The site on this target, a DUF6314 domain-containing protein from Pseudomonadota, mixes long, charged side chains with small nonpolar ones. Its strands present arginines beside alanine, glycine and valine, with glutamates nearby, so an antibody Fv must accommodate both charges while covering the surface between them. Structures and outcomes here are all computed, with each effect inferred by comparing modelled interfaces rather than measured.

Target sequence: MRDLRGFLEGAWRLRRRLEDRRGGRCGRFDGAAVFAPAGGELVYRERGVLRLGRYQGRAGRVYRYRFPAPGRADVAFEDGAAFHALDLGDGRCVVEHRCRDDIYRGRFHVAGPDAWQVVWLVAGPRKDQILTAGYQRVA

Starting Fv: VH: EVQLQESGAELMKPGASVKISCKATGYTFTYYYMEWIKQRPGHSLEWIGEIYPAIGLAYYNEKVKGKVTFTADASSNTAYMQLSSLTSEDSAVYYCARNDLHEVYWGQGTTLTVSS VL: DIELTQSPATLSVTPGDSVSLSCRASQSVKKKLHWYQQKSHESPRLLIKYANKLQSGIPSRFSGSGSGTDFTLSINSVETEDFGVYFCQQSDDLTLTFGGGTKLDIK

The two are predicted to dock like this:
Amino acid sequence: MRDLRGFLEGAWRLRRRLEDRRGGRCGRFDGAAVFAPAGGELVYRERGVLRLGRYQGRAGRVYRYRFPAPGRADVAFEDGAAFHALDLGDGRCVVEHRCRDDIYRGRFHVAGPDAWQVVWLVAGPRKDQILTAGYQRVA
Amino acid sequence: EVQLQESGAELMKPGASVKISCKATGYTFTYYYMEWIKQRPGHSLEWIGEIYPAIGLAYYNEKVKGKVTFTADASSNTAYMQLSSLTSEDSAVYYCARNDLHEVYWGQGTTLTVSS
Amino acid sequence: DIELTQSPATLSVTPGDSVSLSCRASQSVKKKLHWYQQKSHESPRLLIKYANKLQSGIPSRFSGSGSGTDFTLSINSVETEDFGVYFCQQSDDLTLTFGGGTKLDIK
């Protein structure tokens, strides 16, 4: 990937599956995500419906993407705090983030010019989860 | 330059329906959520909800459940809000707004008057 | 819903005075609190985003502070164009909410 910013920019259909292996429950998120220009960044916004057990409700999140090199991004939370780096030069990347006692390990894969995915493994004292997200470019 | 141009003032009777438009120029319409805000005379601002034009995904304030429907037409860069079963409580100025991380752009407002 | 309580409801001042407007949230909104100015028959105008980030084109006499539940908008040396209503708005929850407003009047 030589132009990660250009690849990400725009609108994506987002489908995410949650497997809570500790509780034996499955969840789904269906919605959209947009990477929109804001100064030197792309602002990532996702919105959709989360279904988990009996819970059904709207969910969303905001990240900031900066691009220090053509195939690389630094991802931050909405407030600017660091989340993880991302290097999709070869179309794949493994990342890690610690949040207190929990470890988030993400595996990113560019599946084609209009598709990418990420699998998060979340492990901690009270967590054992797999989150599988697929992104499909909106035509 | 980002601009949001709303449709003109409406005078309606109770029980009718009305559709307010918001035409966007100066940016990529499908990259941003469009917010809708209500302001009754002498009152504060009330968020009605938002639509994501790229796929027509809408989220509504629970307080307006069944009253309001959002749509969007990407070919004309126009968002729409339809209000149904109008009552005097719907008399207000209605704004569209485009919100992002750093800036907010507002339409000029559409005044809706519902009178018997 | 996150409730925002603004005080005072009305503030009467003479041009040149310095003032502070308060916004209190019913729960922490971190720094996701924004300030607007609205003049009669006009759309709201964004002054400050994320508690303290002054918007382009807004005079430097405006500043914001706070985090969590307590936020302040300050105006140093109020000018005649500053009279109007000021609203706070939070975006920490997906259901956006506004405060009731503070009217800044000439004394």

Numbering is sequential along each chain, and residues not labelled heavy-chain or light-chain belong to the target. Each variant is compared with the baseline, the best design so far.

The first variant changes heavy-chain Y to A at position 31 and D to S at position 100. The tyrosine lies against E9, G10 and P37, while the aspartate grazes R45. Under these mutations, predicted affinity falls sharply. Neither new residue can be placed reliably, so the cause is uncertain, although lost aromatic packing may contribute.

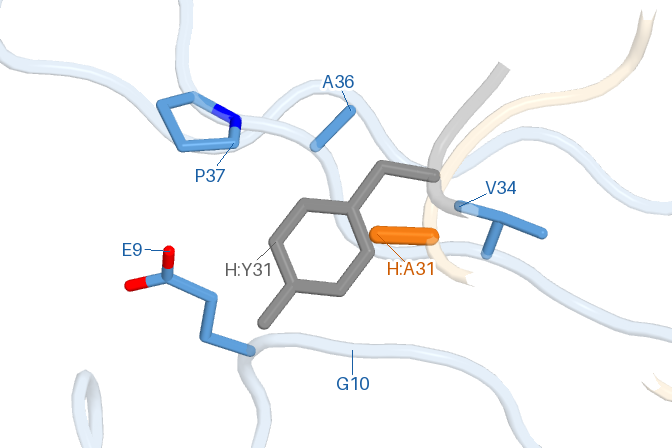
Heavy-chain Y to A at position 31 is shown near E9, G10 and P37, with the old side chain gray, the new one orange and target residues blue. Each close-up shows one of several predicted models, with close polar atoms joined by dashes; a bond that most other predictions lack is treated as absent in the text.

The next mutations are heavy-chain L to D at position 57, which skims G31, A32 and R47, and light-chain L to P at position 96, which has no stable target contact. The predicted hold is tighter, and both enter the baseline. Heavy-chain D57 forms a salt bridge with R13, and light-chain T95 gains a hydrogen bond to R58. Charge pairing plausibly helps, though the proline, still out of contact, could also contribute by shaping its loop.

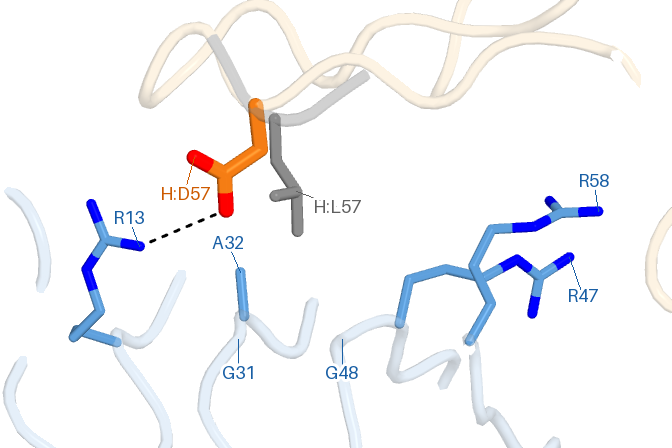
Heavy-chain L to D at position 57 is shown with R13, R47 and R58.

Heavy-chain Y to P at position 31 is paired with light-chain L to G at position 94. The tyrosine now also hydrogen-bonds to E9; the leucine rests on R47, R58 and A59. The modelled interface becomes much weaker. Both replacements make only glancing contact, and new heavy-chain CDR3 contacts apparently cannot offset the lost packing.

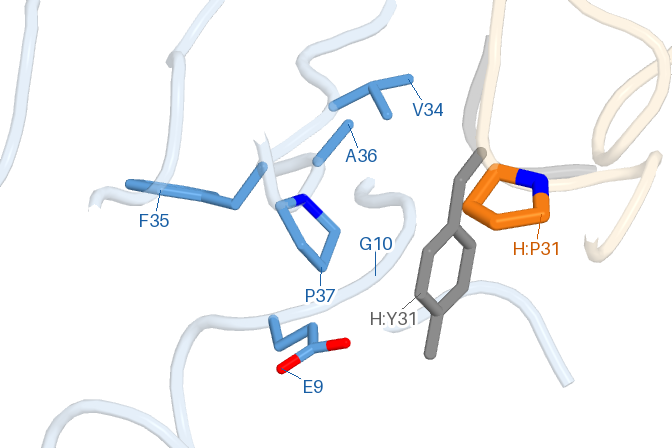
Heavy-chain Y to P at position 31 is shown with E9, G10, V34 and A36.

Light-chain L to Y at position 94 replaces that same leucine, whose backbone hydrogen-bonds to R58. This is a predicted loss for binding. The tyrosine keeps the backbone bond and reaches G60 but leaves R47, while heavy-chain I55 loses A32. The larger ring may shift how the antibody sits.

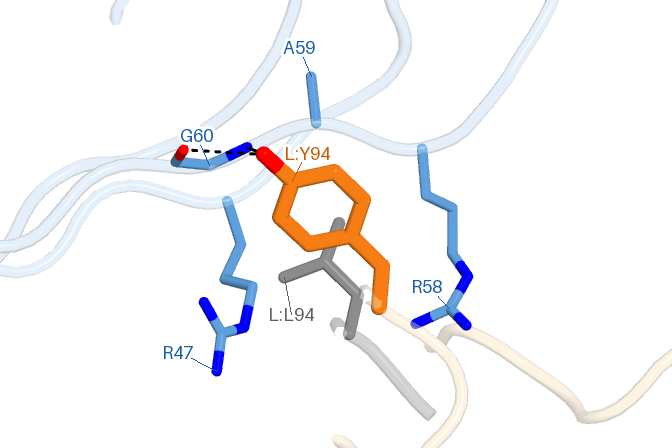
Light-chain L to Y at position 94 is shown with R47, R58, A59 and G60.

Another variant makes heavy-chain Y to L at position 32 and Y to W at position 33. The former tyrosine covers A36 and hydrogen-bonds to the P37 backbone; the latter lies on R45 and R47. Computed affinity drops steeply. Tryptophan keeps both arginines and adds V34, whereas leucine only brushes A36. The missing hydrogen bond is a plausible cause, but tryptophan's bulk cannot be excluded.

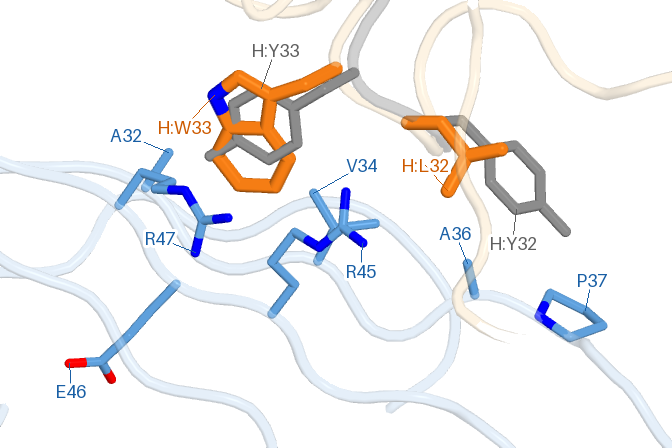
Heavy-chain Y to L at position 32 and Y to W at position 33 are shown with A36, P37, R45 and R47.

Heavy-chain Y to R at position 31, beside E9, G10 and P37, accompanies heavy-chain Y to D at position 59, which covers R47, G48 and R58. The expected hold is looser. The arginine pairs with E9 and the aspartate with R47 and R58, but packing thins here and at A32. Exposed salt bridges compete with water and may not repay the loss of the rings.

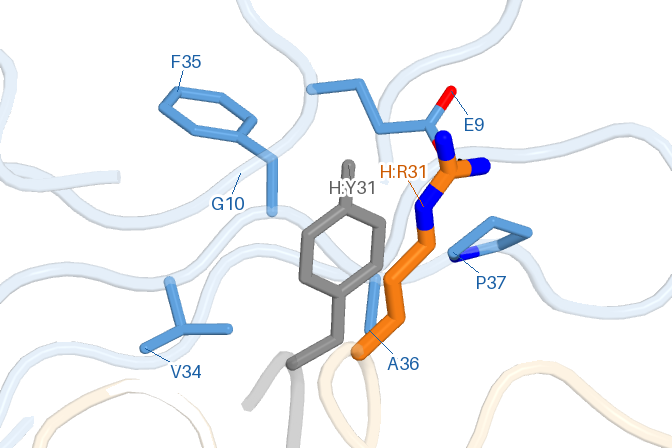
Heavy-chain Y to R at position 31 is shown with E9, G10 and P37.

Heavy-chain N to D at position 99 alters a CDR3 residue in marginal contact with R45. The predicted interface becomes stronger, and the mutation joins the baseline. The aspartate forms a salt bridge and a backbone hydrogen bond with R45, while heavy-chain D100 and H102 settle against A38 and G39. Adding charge with little change in shape probably helps seat the loop.

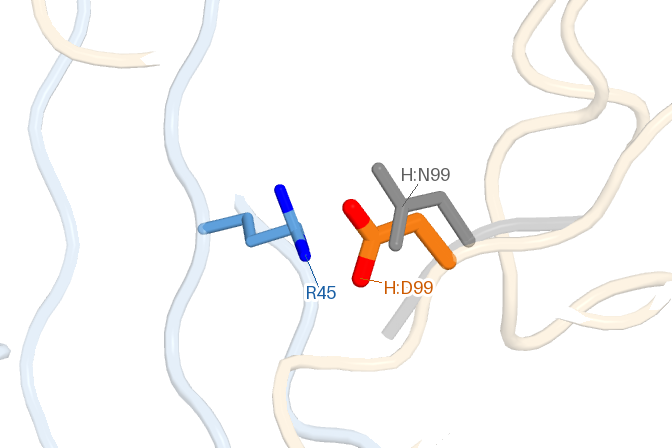
Heavy-chain N to D at position 99 is shown with R45.

Heavy-chain Y to F at position 33, now against V34, R45 and R47, is combined with heavy-chain D to L at position 57, the partner of R13. The pair is a large predicted loss. Phenylalanine retains only R47, and leucine rests on G31. Losing the R13 salt bridge is a likely factor, though this variant cannot separate the mutations.

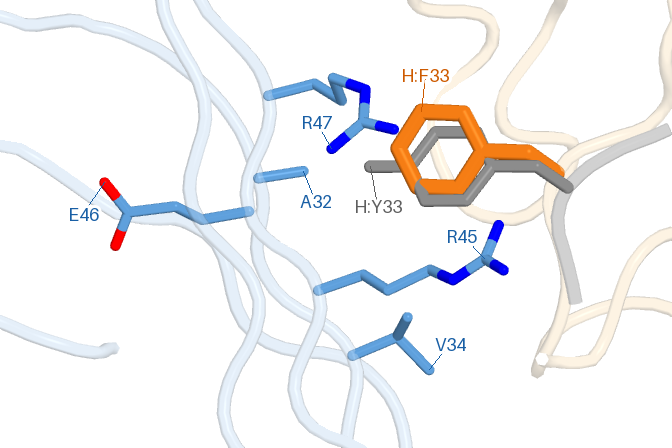
Heavy-chain Y to F at position 33 is shown with V34, R45 and R47.

Heavy-chain A to G at position 54 removes a methyl group that lightly touches A11 and V138. Predicted affinity hardly moves, and the baseline stays. Glycine still grazes V138, suggesting that the methyl contributes little.

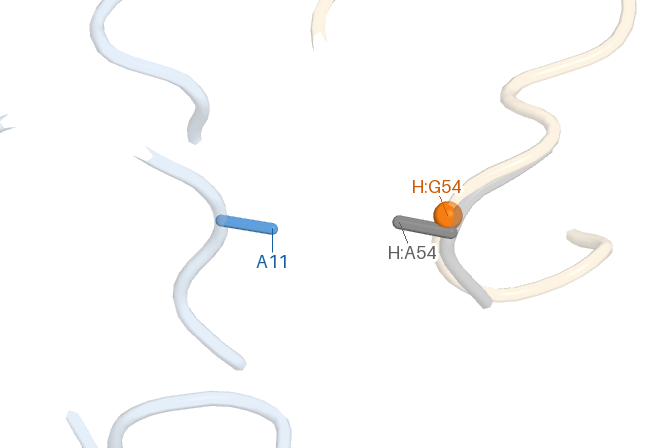
Heavy-chain A to G at position 54 is shown with A11.

Heavy-chain Y to P at position 33 removes the aromatic ring from V34, R45 and R47. The modelled hold is neither tighter nor looser, and the mutation is not kept. Proline contacts R45, while heavy-chain Y52 leaves A11 and picks up R47, perhaps compensating.

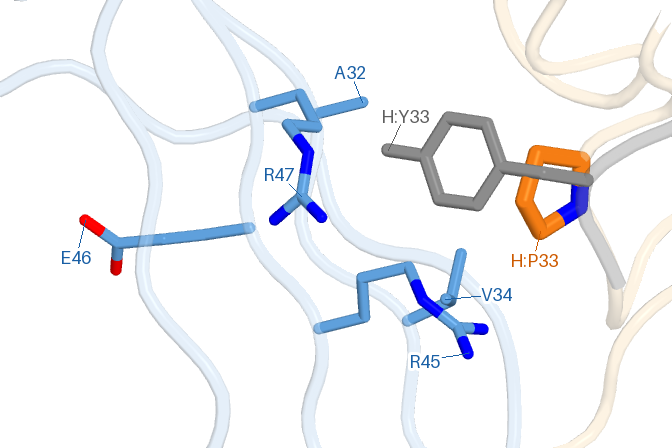
Heavy-chain Y to P at position 33 is shown with V34, R45 and R47.

Heavy-chain D to I at position 100 replaces an aspartate lying against A38. The computed interface becomes weaker. Isoleucine adds V43, but heavy-chain H102 loses A38, G39 and its hydrogen bond to E41. The branched, nonpolar side chain seems to gain packing at its neighbor's expense.

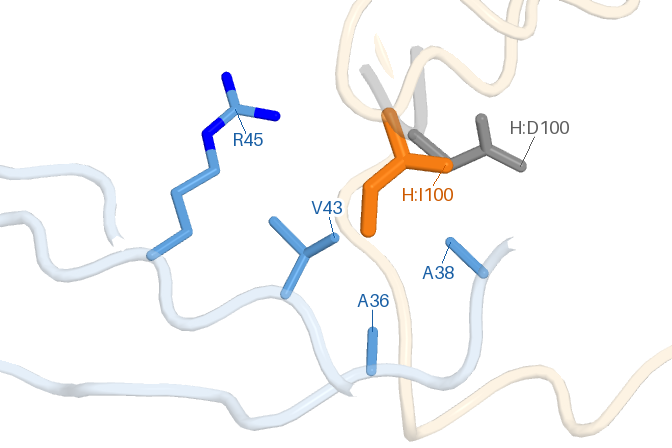
Heavy-chain D to I at position 100 is shown with A38 and V43.

Heavy-chain Y to F at position 33, on V34, R45 and R47, is tested with heavy-chain H to F at position 102, which touches A38 and G39 and hydrogen-bonds to E41 and R64. The pair is predicted to be binding-neutral and is not adopted. Heavy-chain F33 keeps both arginines, and F102 packs against A38, G39 and R64. Ring packing may substitute for the histidine's hydrogen bonds.

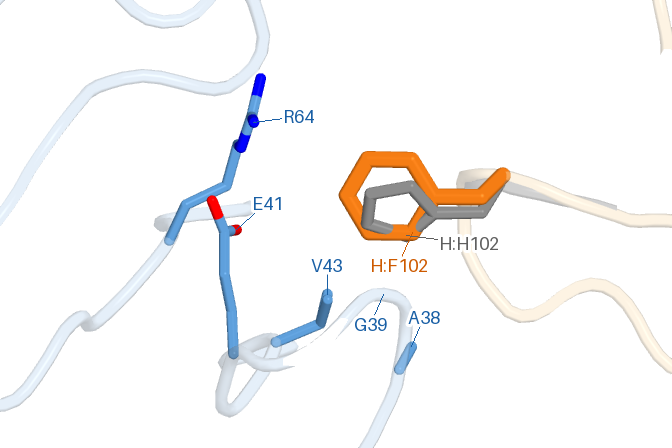
Heavy-chain H to F at position 102 is shown with A38, G39, E41 and R64.

Heavy-chain D to Y at position 57 replaces the carboxylate paired with R13. Predicted affinity moves downward. Tyrosine rests on G31, heavy-chain I55 loses R13, and heavy-chain Y52 trades A11 and V34 for R47. Together with the leucine variants, this suggests that the position benefits from negative charge more than bulk.

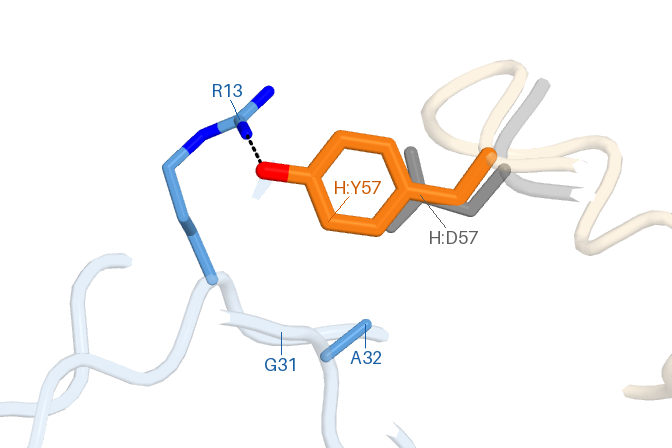
Heavy-chain D to Y at position 57 is shown with R13, G31 and A32.

Heavy-chain Y to P at position 33, over V34, R45 and R47, is combined with light-chain Q to E at position 55, which has no lasting target contact. The predicted hold is tighter, and both are kept. Proline only skims V34 and R45, heavy-chain Y52 again takes up R47, and the glutamate stays out of contact. Since proline alone is neutral, the glutamate or the combination appears responsible. The contacts do not explain the gain, though longer-range attraction to the arginines is possible.

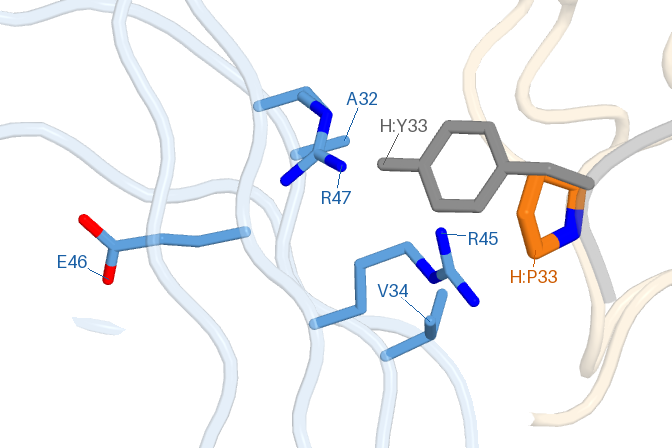
Heavy-chain Y to P at position 33 is shown with V34, R45 and R47.

This variant is the best overall, with a confidently modelled interface and far better predicted binding than the start. It carries heavy-chain P33, D57 and D99 and light-chain E55 and P96.

Final Fv: VH: EVQLQESGAELMKPGASVKISCKATGYTFTYYPMEWIKQRPGHSLEWIGEIYPAIGDAYYNEKVKGKVTFTADASSNTAYMQLSSLTSEDSAVYYCARDDLHEVYWGQGTTLTVSS VL: DIELTQSPATLSVTPGDSVSLSCRASQSVKKKLHWYQQKSHESPRLLIKYANKLESGIPSRFSGSGSGTDFTLSINSVETEDFGVYFCQQSDDLTPTFGGGTKLDIK

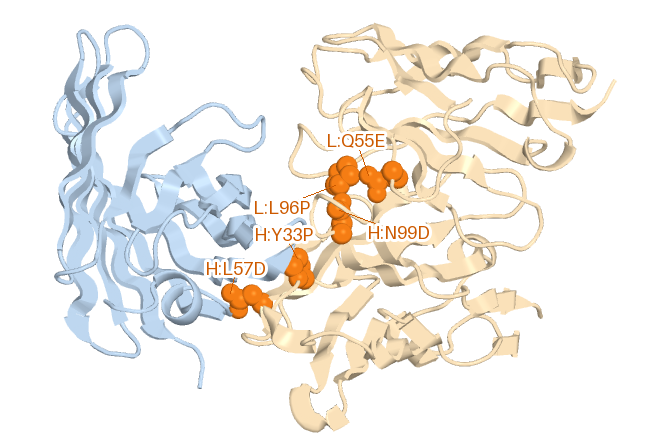
The final complex is shown with the target pale blue, the binder pale orange and mutated side chains as orange spheres.

The predictions favor small acidic residues facing this target's arginines: heavy-chain D57 at R13 and D99 at R45, although the latter retains only its backbone hydrogen bond in the final model. Heavy-chain E50 pairs with R47, and light-chain K32 and Y50 engage E78, though these were never varied. Packing is favored from light-chain L94 beside R58 and from heavy-chain tyrosines at 31, 32 and 59, although those tyrosines were replaced only alongside other mutations. Heavy-chain positions 33, 54 and 102 appear more tolerant. The models disfavor nonpolar or aromatic residues at heavy-chain 57, isoleucine at heavy-chain 100, tyrosine at light-chain 94, and trading well-packed rings for salt bridges.